# Minibinder design review: a CheX-like target

The target is a chemotaxis phosphatase CheX-like domain-containing protein from Planctomycetaceae.

Target sequence: MTEPYASPSAWIIPFCDAATEVFLCMLQATCQIQSIRPPDSAPPLESITIAIDLTGTAPGRVILSVAESVADQFVERLTGFGAEGDLGLLRDIVGEVANMVAGSGKGNLPQLGFLIGTPRQLTAEEFINLSANWPLRQTATLETSFGLCLLDVSWNFQFATPSADTPLPETV

Starting binder sequence: MRRRKLKISREELQEFKEELRKAAKKSPNPKKNIEVILELQRAIWRAYYDDDDDDDDDDYDDIYDRVRRVVHIFDGRAR

Backbone model:
């Protein structure tokens, strides 16, 4: 980790690389970064949105958001059959893909001692509330064989303490 | 300290993943087996990317046996 604080896009890249490898190896699909944007200029969430909290010394969150048609492809590629409109299965499968991405992304950032939480569904309201409070966040649009997917990675760091004469926002 | 290591090769990952997917597709009760399928796909992925952040000590040989057993069951009653 050469510049952990200075470039938020560098912190999402290991997870984007992880997604590329998961799509290639487990879904037999292409996946590449189309864009990386700050949260307030990112596209809206898709219909299936799964978050994984990262805990420990480097708190963060990985969010994977995909359309139902993309989740249908995940189901077929991992199980060999269709979801047939089963929303619970679609959420579970997106949770599995998100877990694979988060785990591999953690492996690409060994200097950050974090633990991977359990996948959970997010509503649009929860997402808006989460994003309002997190200073280091990026949203990647991933162009995949199945369509566009959103990968959002955020960190709630308070490690970069400036000199003693620099006021901290809310701690004093 | 974490390194990118392969416990199984990419070729083995592709073979195991596709064997499982094809066997699950042919299974007479595919929805009954969804949890087993997903658990094993995740285990195959973890055997490939070698993330040792859990306490499960499963090794390379264990994933081979698990895949073989599940694929055999999904291919139906034996020979």

Every structure and binding effect described here is a computational prediction, not a measurement.

## 1. R10S, E18D, Y48R, D51H

Checked in silico, R10S, E18D, Y48R and D51H together look like a large downgrade. In the starting binder, R10 (helix 1) and Y48 (helix 2) both engage target E21 and C25, while E18 hydrogen-bonds to target Q28. Disturbing these contacts may be costly, but the variant has no reliable pose to confirm it.

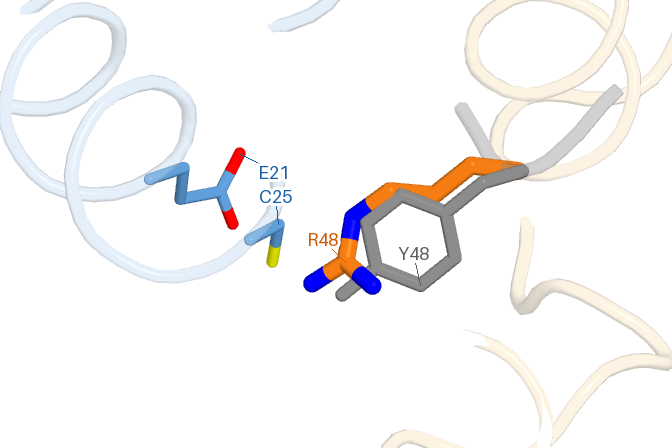
Binder Y48R beside target E21 and C25, with the old side chain gray, the new one orange and target residues blue. Throughout, dashed lines are the polar contacts of just the one model drawn; the text goes by what most predictions agree on, which may be fewer bonds.

## 2. R10K, L13V, P30V, Y48F

If R10K, L13V, P30V and Y48F are introduced, the predicted verdict is severe impairment. Phenylalanine lacks the hydroxyl for a hydrogen bond to target E21, and valine at 13 has less reach toward target C25 and M26. The model cannot place this variant with confidence, so both explanations are tentative.

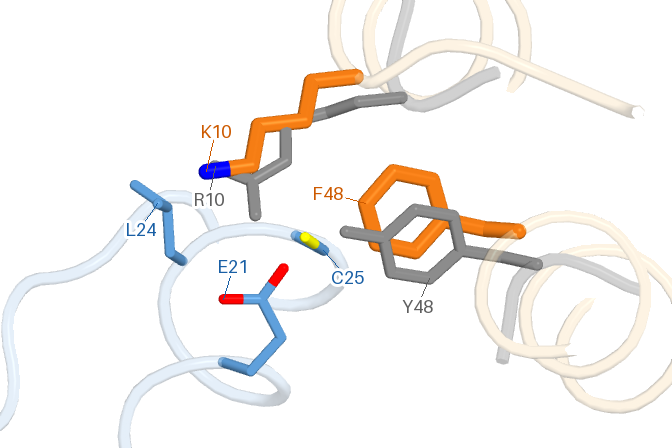
Binder Y48F and R10K near target E21, L24 and C25.

## 3. K17R

The predicted effect of K17R on binding is positive. This helix 1 arginine keeps lysine's hydrogen bonds to the backbone of target M26 and R77, and adds packing against Q28, perhaps through its broader, flat tip. Binder K31 and Y49 also gain backbone hydrogen bonds to target A83 and S104, so the benefit may be indirect. This variant becomes the parent sequence.

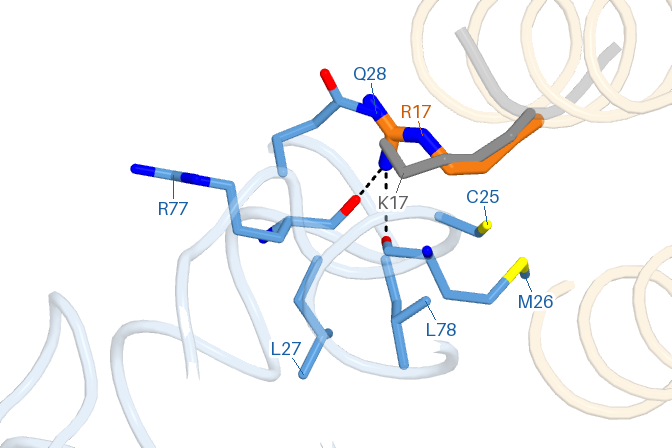
Binder K17R among target M26, Q28 and R77.

## 4. R17A, I37M, R42W, Y49F

Against the target, the R17A, I37M, R42W, Y49F variant is predicted to perform far worse than the parent sequence. Binder A17 loses both backbone hydrogen bonds, W42 trades a salt bridge with target E96 for packing, and F49 gives up hydrogen bonds to target S104 and N108. Binder M37 also leaves target F81. The accumulated polar losses are a plausible cause.

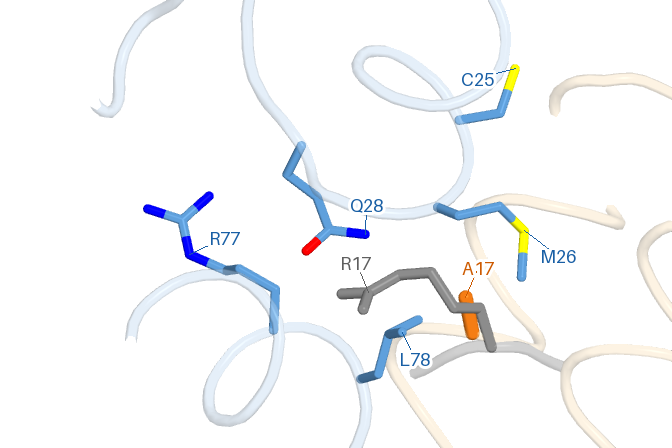
Binder R17A near target M26, Q28 and R77.

## 5. R10E, A24P, K25M, I34S

In silico, R10E, A24P, K25M and I34S amount to a major downgrade, with no dependable pose. Binder E10 brings an acid where arginine pairs with target E21, proline may disrupt helix 1, and S34 removes the hydrophobic group resting on target F81 and L89. Any of these could contribute.

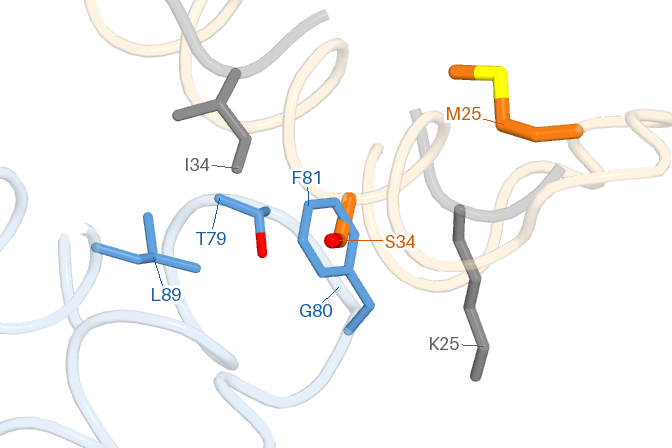
Binder K25M and I34S, overlaid on the parent pose, near target G80, F81 and L89.

## 6. Q41L

With Q41L, the computed verdict for binding is essentially no change. On helix 2, leucine keeps the packing against target M26 and L78 but cannot make glutamine's hydrogen bond to the L78 backbone. That bond appears dispensable, or is offset as binder R17, R21 and K31 rearrange their polar contacts. The parent sequence keeps Q41.

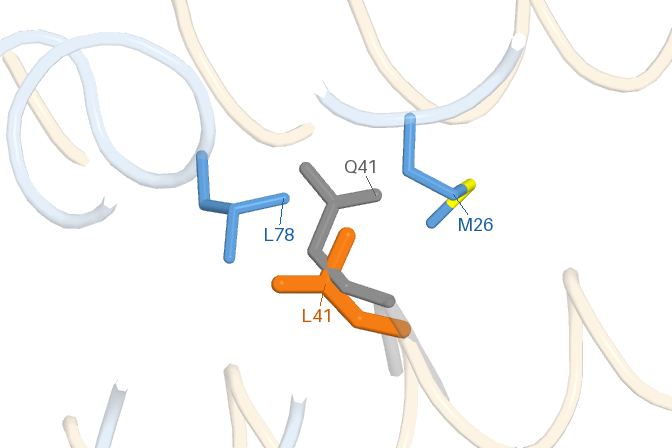
Binder Q41L against target M26 and L78.

## 7. L13V, R21L, Q41F, D52E

The modelled effect of L13V, R21L, Q41F and D52E on binding is negative. Uncharged binder L21 loses the salt bridge and backbone hydrogen bond to target E76, and the shorter V13 only grazes target C25 and M26. Binder loop residue 52 also loses its salt bridge with target K106, while F41 retains its packing partners. The cost may be shared.

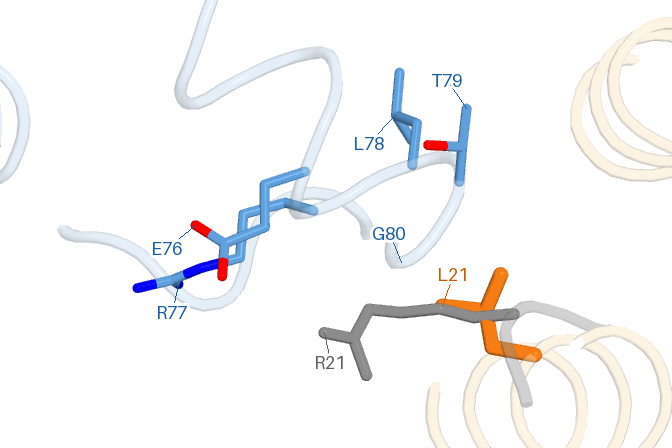
Binder R21L beside target E76 through G80.

## 8. K25R, I34V, L40A, Y49R

The K25R, I34V, L40A, Y49R variant is predicted to outperform the parent sequence. On helix 2, binder R49 adds a salt bridge with target E21 while still contacting S104 and N108. Binder R25 and V34 keep the same partners, and position 40 stays off the interface. The new charge pair is a likely contributor, though no variant isolates it. All four replacements join K17R in the parent sequence.

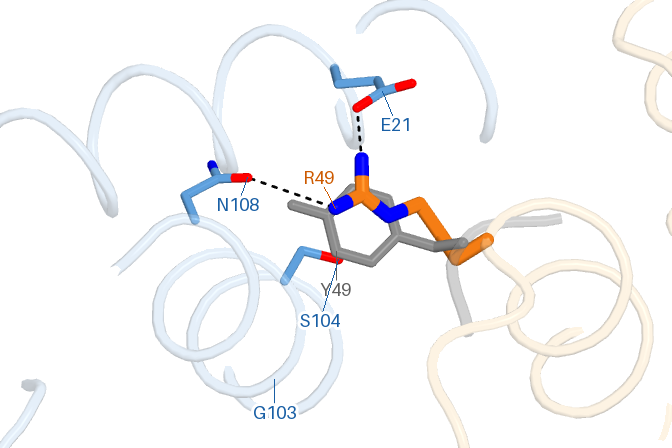
Binder Y49R near target E21, S104 and N108.

## 9. E11K, R25K, V34L, D50G

Checked computationally, E11K, R25K, V34L and D50G look like a downgrade. Binder L34 still meets target L89 but loses F81, and binder Q14 and R21 shed hydrogen bonds. Positions 11 and 50 make no lasting contact, and K25 stays on target G80. Position 34 may prefer the β-branched shape of valine or isoleucine.

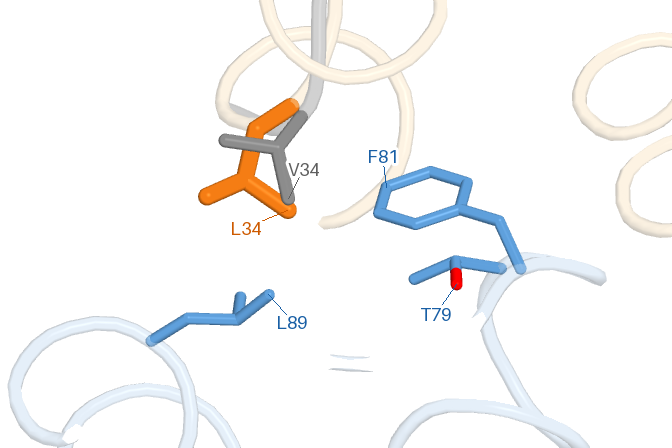
Binder V34L near target T79, F81 and L89.

## 10. Q14R, L38Q, Y48T, R49F

Introducing Q14R, L38Q, Y48T and R49F is expected to impair binding severely. In the parent sequence, Y48 and R49 both bond to target E21, and L38 lies against target I93 and E96. No trustworthy pose emerges, but removing both E21 partners and making a hydrophobic contact polar could explain the drop.

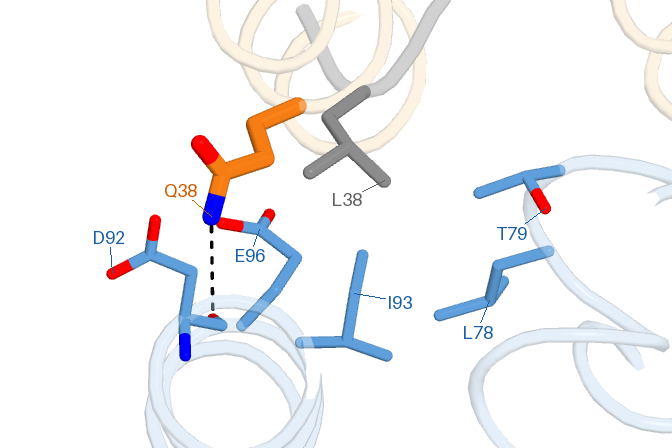
Binder L38Q near target L78, I93 and E96.

## 11. R17Y, R25E, L38Y, R49I

The computed effect of R17Y, R25E, L38Y and R49I on binding is strongly negative. Binder Y17 rests on target M26 and L78 without arginine's hydrogen bonds, and I49 cannot bond to target E21 or N108. Binder Q14 and W45 lose hydrogen bonds too. Extra packing, including Y38 against target D92, apparently does not compensate.

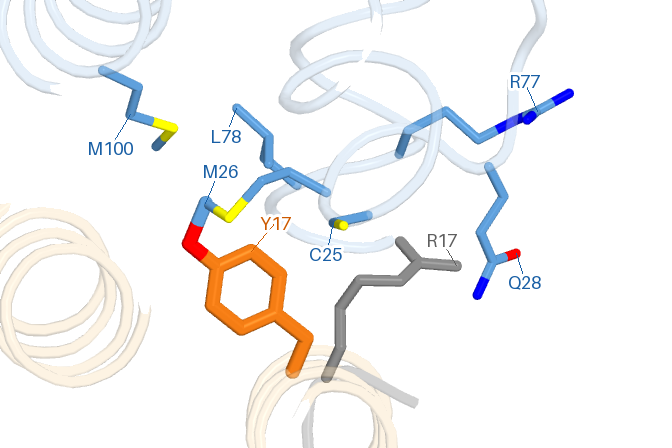
Binder R17Y among target M26, R77 and L78.

## 12. A24L, P30N, K31E, L38Q

The A24L, P30N, K31E, L38Q variant fares far worse in prediction than the parent sequence. The original binder residues at 24, 30 and 31 all touch target F81, and L38 covers target I93. Added bulk and polarity may spoil this hydrophobic patch, although the variant's pose is too uncertain to tell.

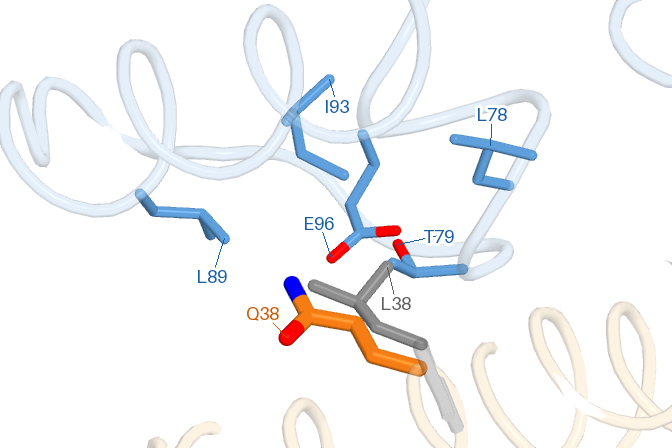
Binder L38Q, overlaid on the parent pose, near target I93 and E96.

## 13. R17A, K26S, I37L, Q41N

In silico, R17A, K26S, I37L and Q41N look like a wash, and none is kept. Binder L37 still touches target T79, and N41 preserves the hydrogen bond to the target L78 backbone. Binder A17 loses all of arginine's contacts, so R17 seems dispensable in this combination. New packing by binder R21 and I44 may compensate, but the contacts do not settle this.

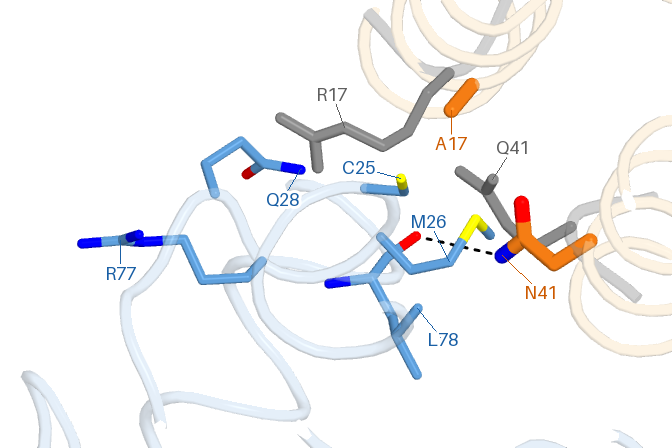
Binder R17A and Q41N near target M26, R77 and L78.

## 14. E39D

If E39D is introduced, predicted binding stays about the same. This helix 2 glutamate has no stable partner, and aspartate sits near the like-charged target E96 at no evident cost. The parent sequence keeps E39.

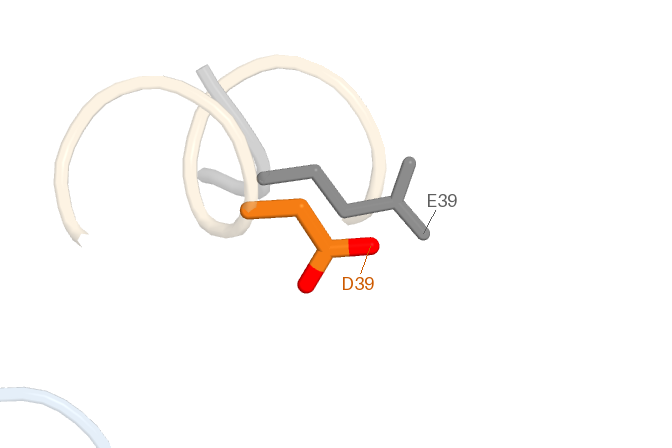
Binder E39D, with no target residue close enough to draw.

## 15. D55P

The predicted effect of D55P on binding is neutral. Neither residue engages the target, and the binder loop presumably accommodates proline's rigid backbone. The replacement is not carried forward.

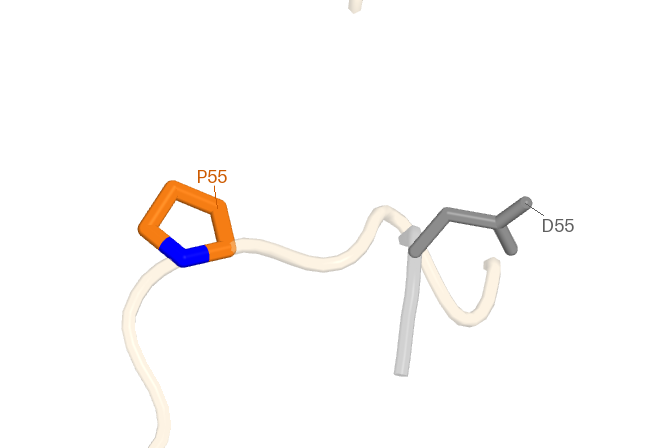
Binder D55P, with the parent overlaid on the new pose and no target residue close enough to draw.

## 16. L38M

Against the target, the L38M variant is predicted to do worse than the parent sequence. Methionine reaches target L78 as well as I93 and E96, but binder Q41 loses its packing against that same L78. Binder A24 also leaves target F81, and W45 loses its hydrogen bond to target S104. The longer, more flexible side chain may unsettle the surrounding fit.

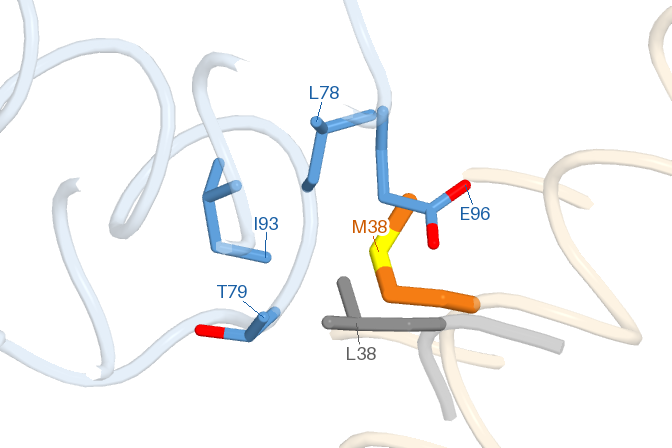
Binder L38M among target L78, I93 and E96.

## 17. R21E, A24L, L38V, Q41W

Modelled together, R21E, A24L, L38V and Q41W look like a steep downgrade. Reversing the charge at binder position 21 removes all its contacts, plausibly through repulsion from target E76. Binder L24 shifts from target F81 to T79, and the shorter V38 loses target I93. Binder W41 keeps glutamine's contacts.

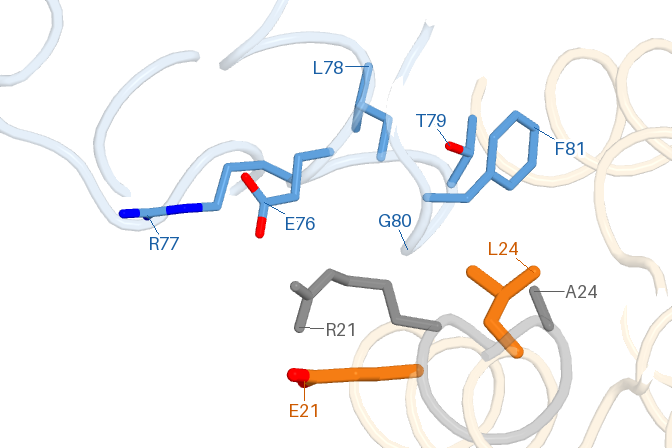
Binder R21E and A24L beside target E76 through F81.

## 18. K31I

With K31I, the expected verdict for binding is no real change. On helix 2, isoleucine stays against target F81 and trades a hydrogen bond to the A83 backbone for packing on L89. The exchange seems even, and the parent sequence keeps K31.

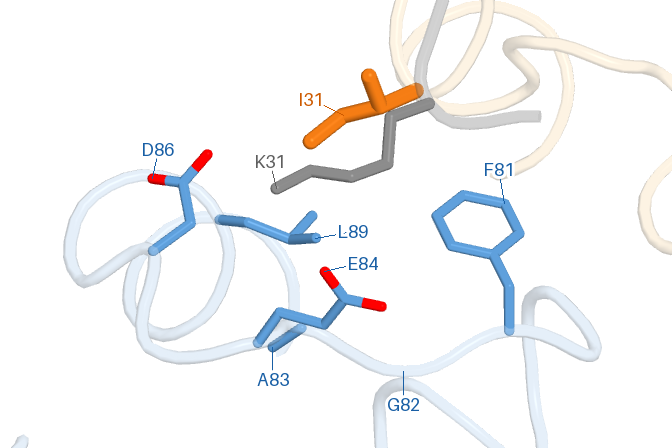
Binder K31I near target F81, A83 and L89.

## What this target wants from a binder

The best predicted design is variant 8, which carries K17R, K25R, I34V, L40A and Y49R and has a confidently modelled interface.

Final sequence: MRRRKLKISREELQEFREELRKAARKSPNPKKNVEVILEAQRAIWRAYRDDDDDDDDDDYDDIYDRVRRVVHIFDGRAR

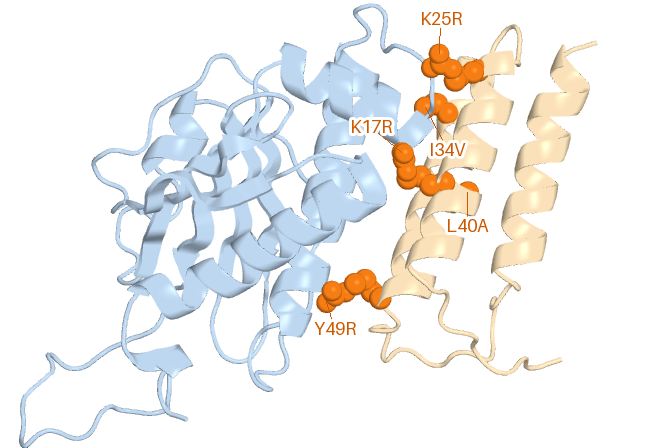
The final complex, with the target pale blue, the binder pale orange and the side chains changed from the start as orange spheres.

The predictions favor a closely fitted hydrophobic face on binder helix 2. Leucine suits position 38, against target I93: methionine alone does worse, and every other replacement there appears in a much poorer variant. Valine or isoleucine suits position 34, against target F81 and L89. Binder W45 spans target V22, C25, M26 and M100 and looks central, though it is never varied.

Around that face, the predictions favor arginines opposite the target's acids: binder R21 with target E76, R42 with E96, and R49 with E21. They also favor binder Y48 as a second partner for target E21. These preferences rest on combined replacements. At binder position 17, arginine beats lysine on its own, although alanine is tolerated in one combination.

Binder positions 31, 39, 41 and 55 each accept a single replacement without predicted gain or loss. The predictions argue against combinations that strip several polar contacts, reverse the charge facing a target acid, or put polar side chains at binder positions 34 and 38.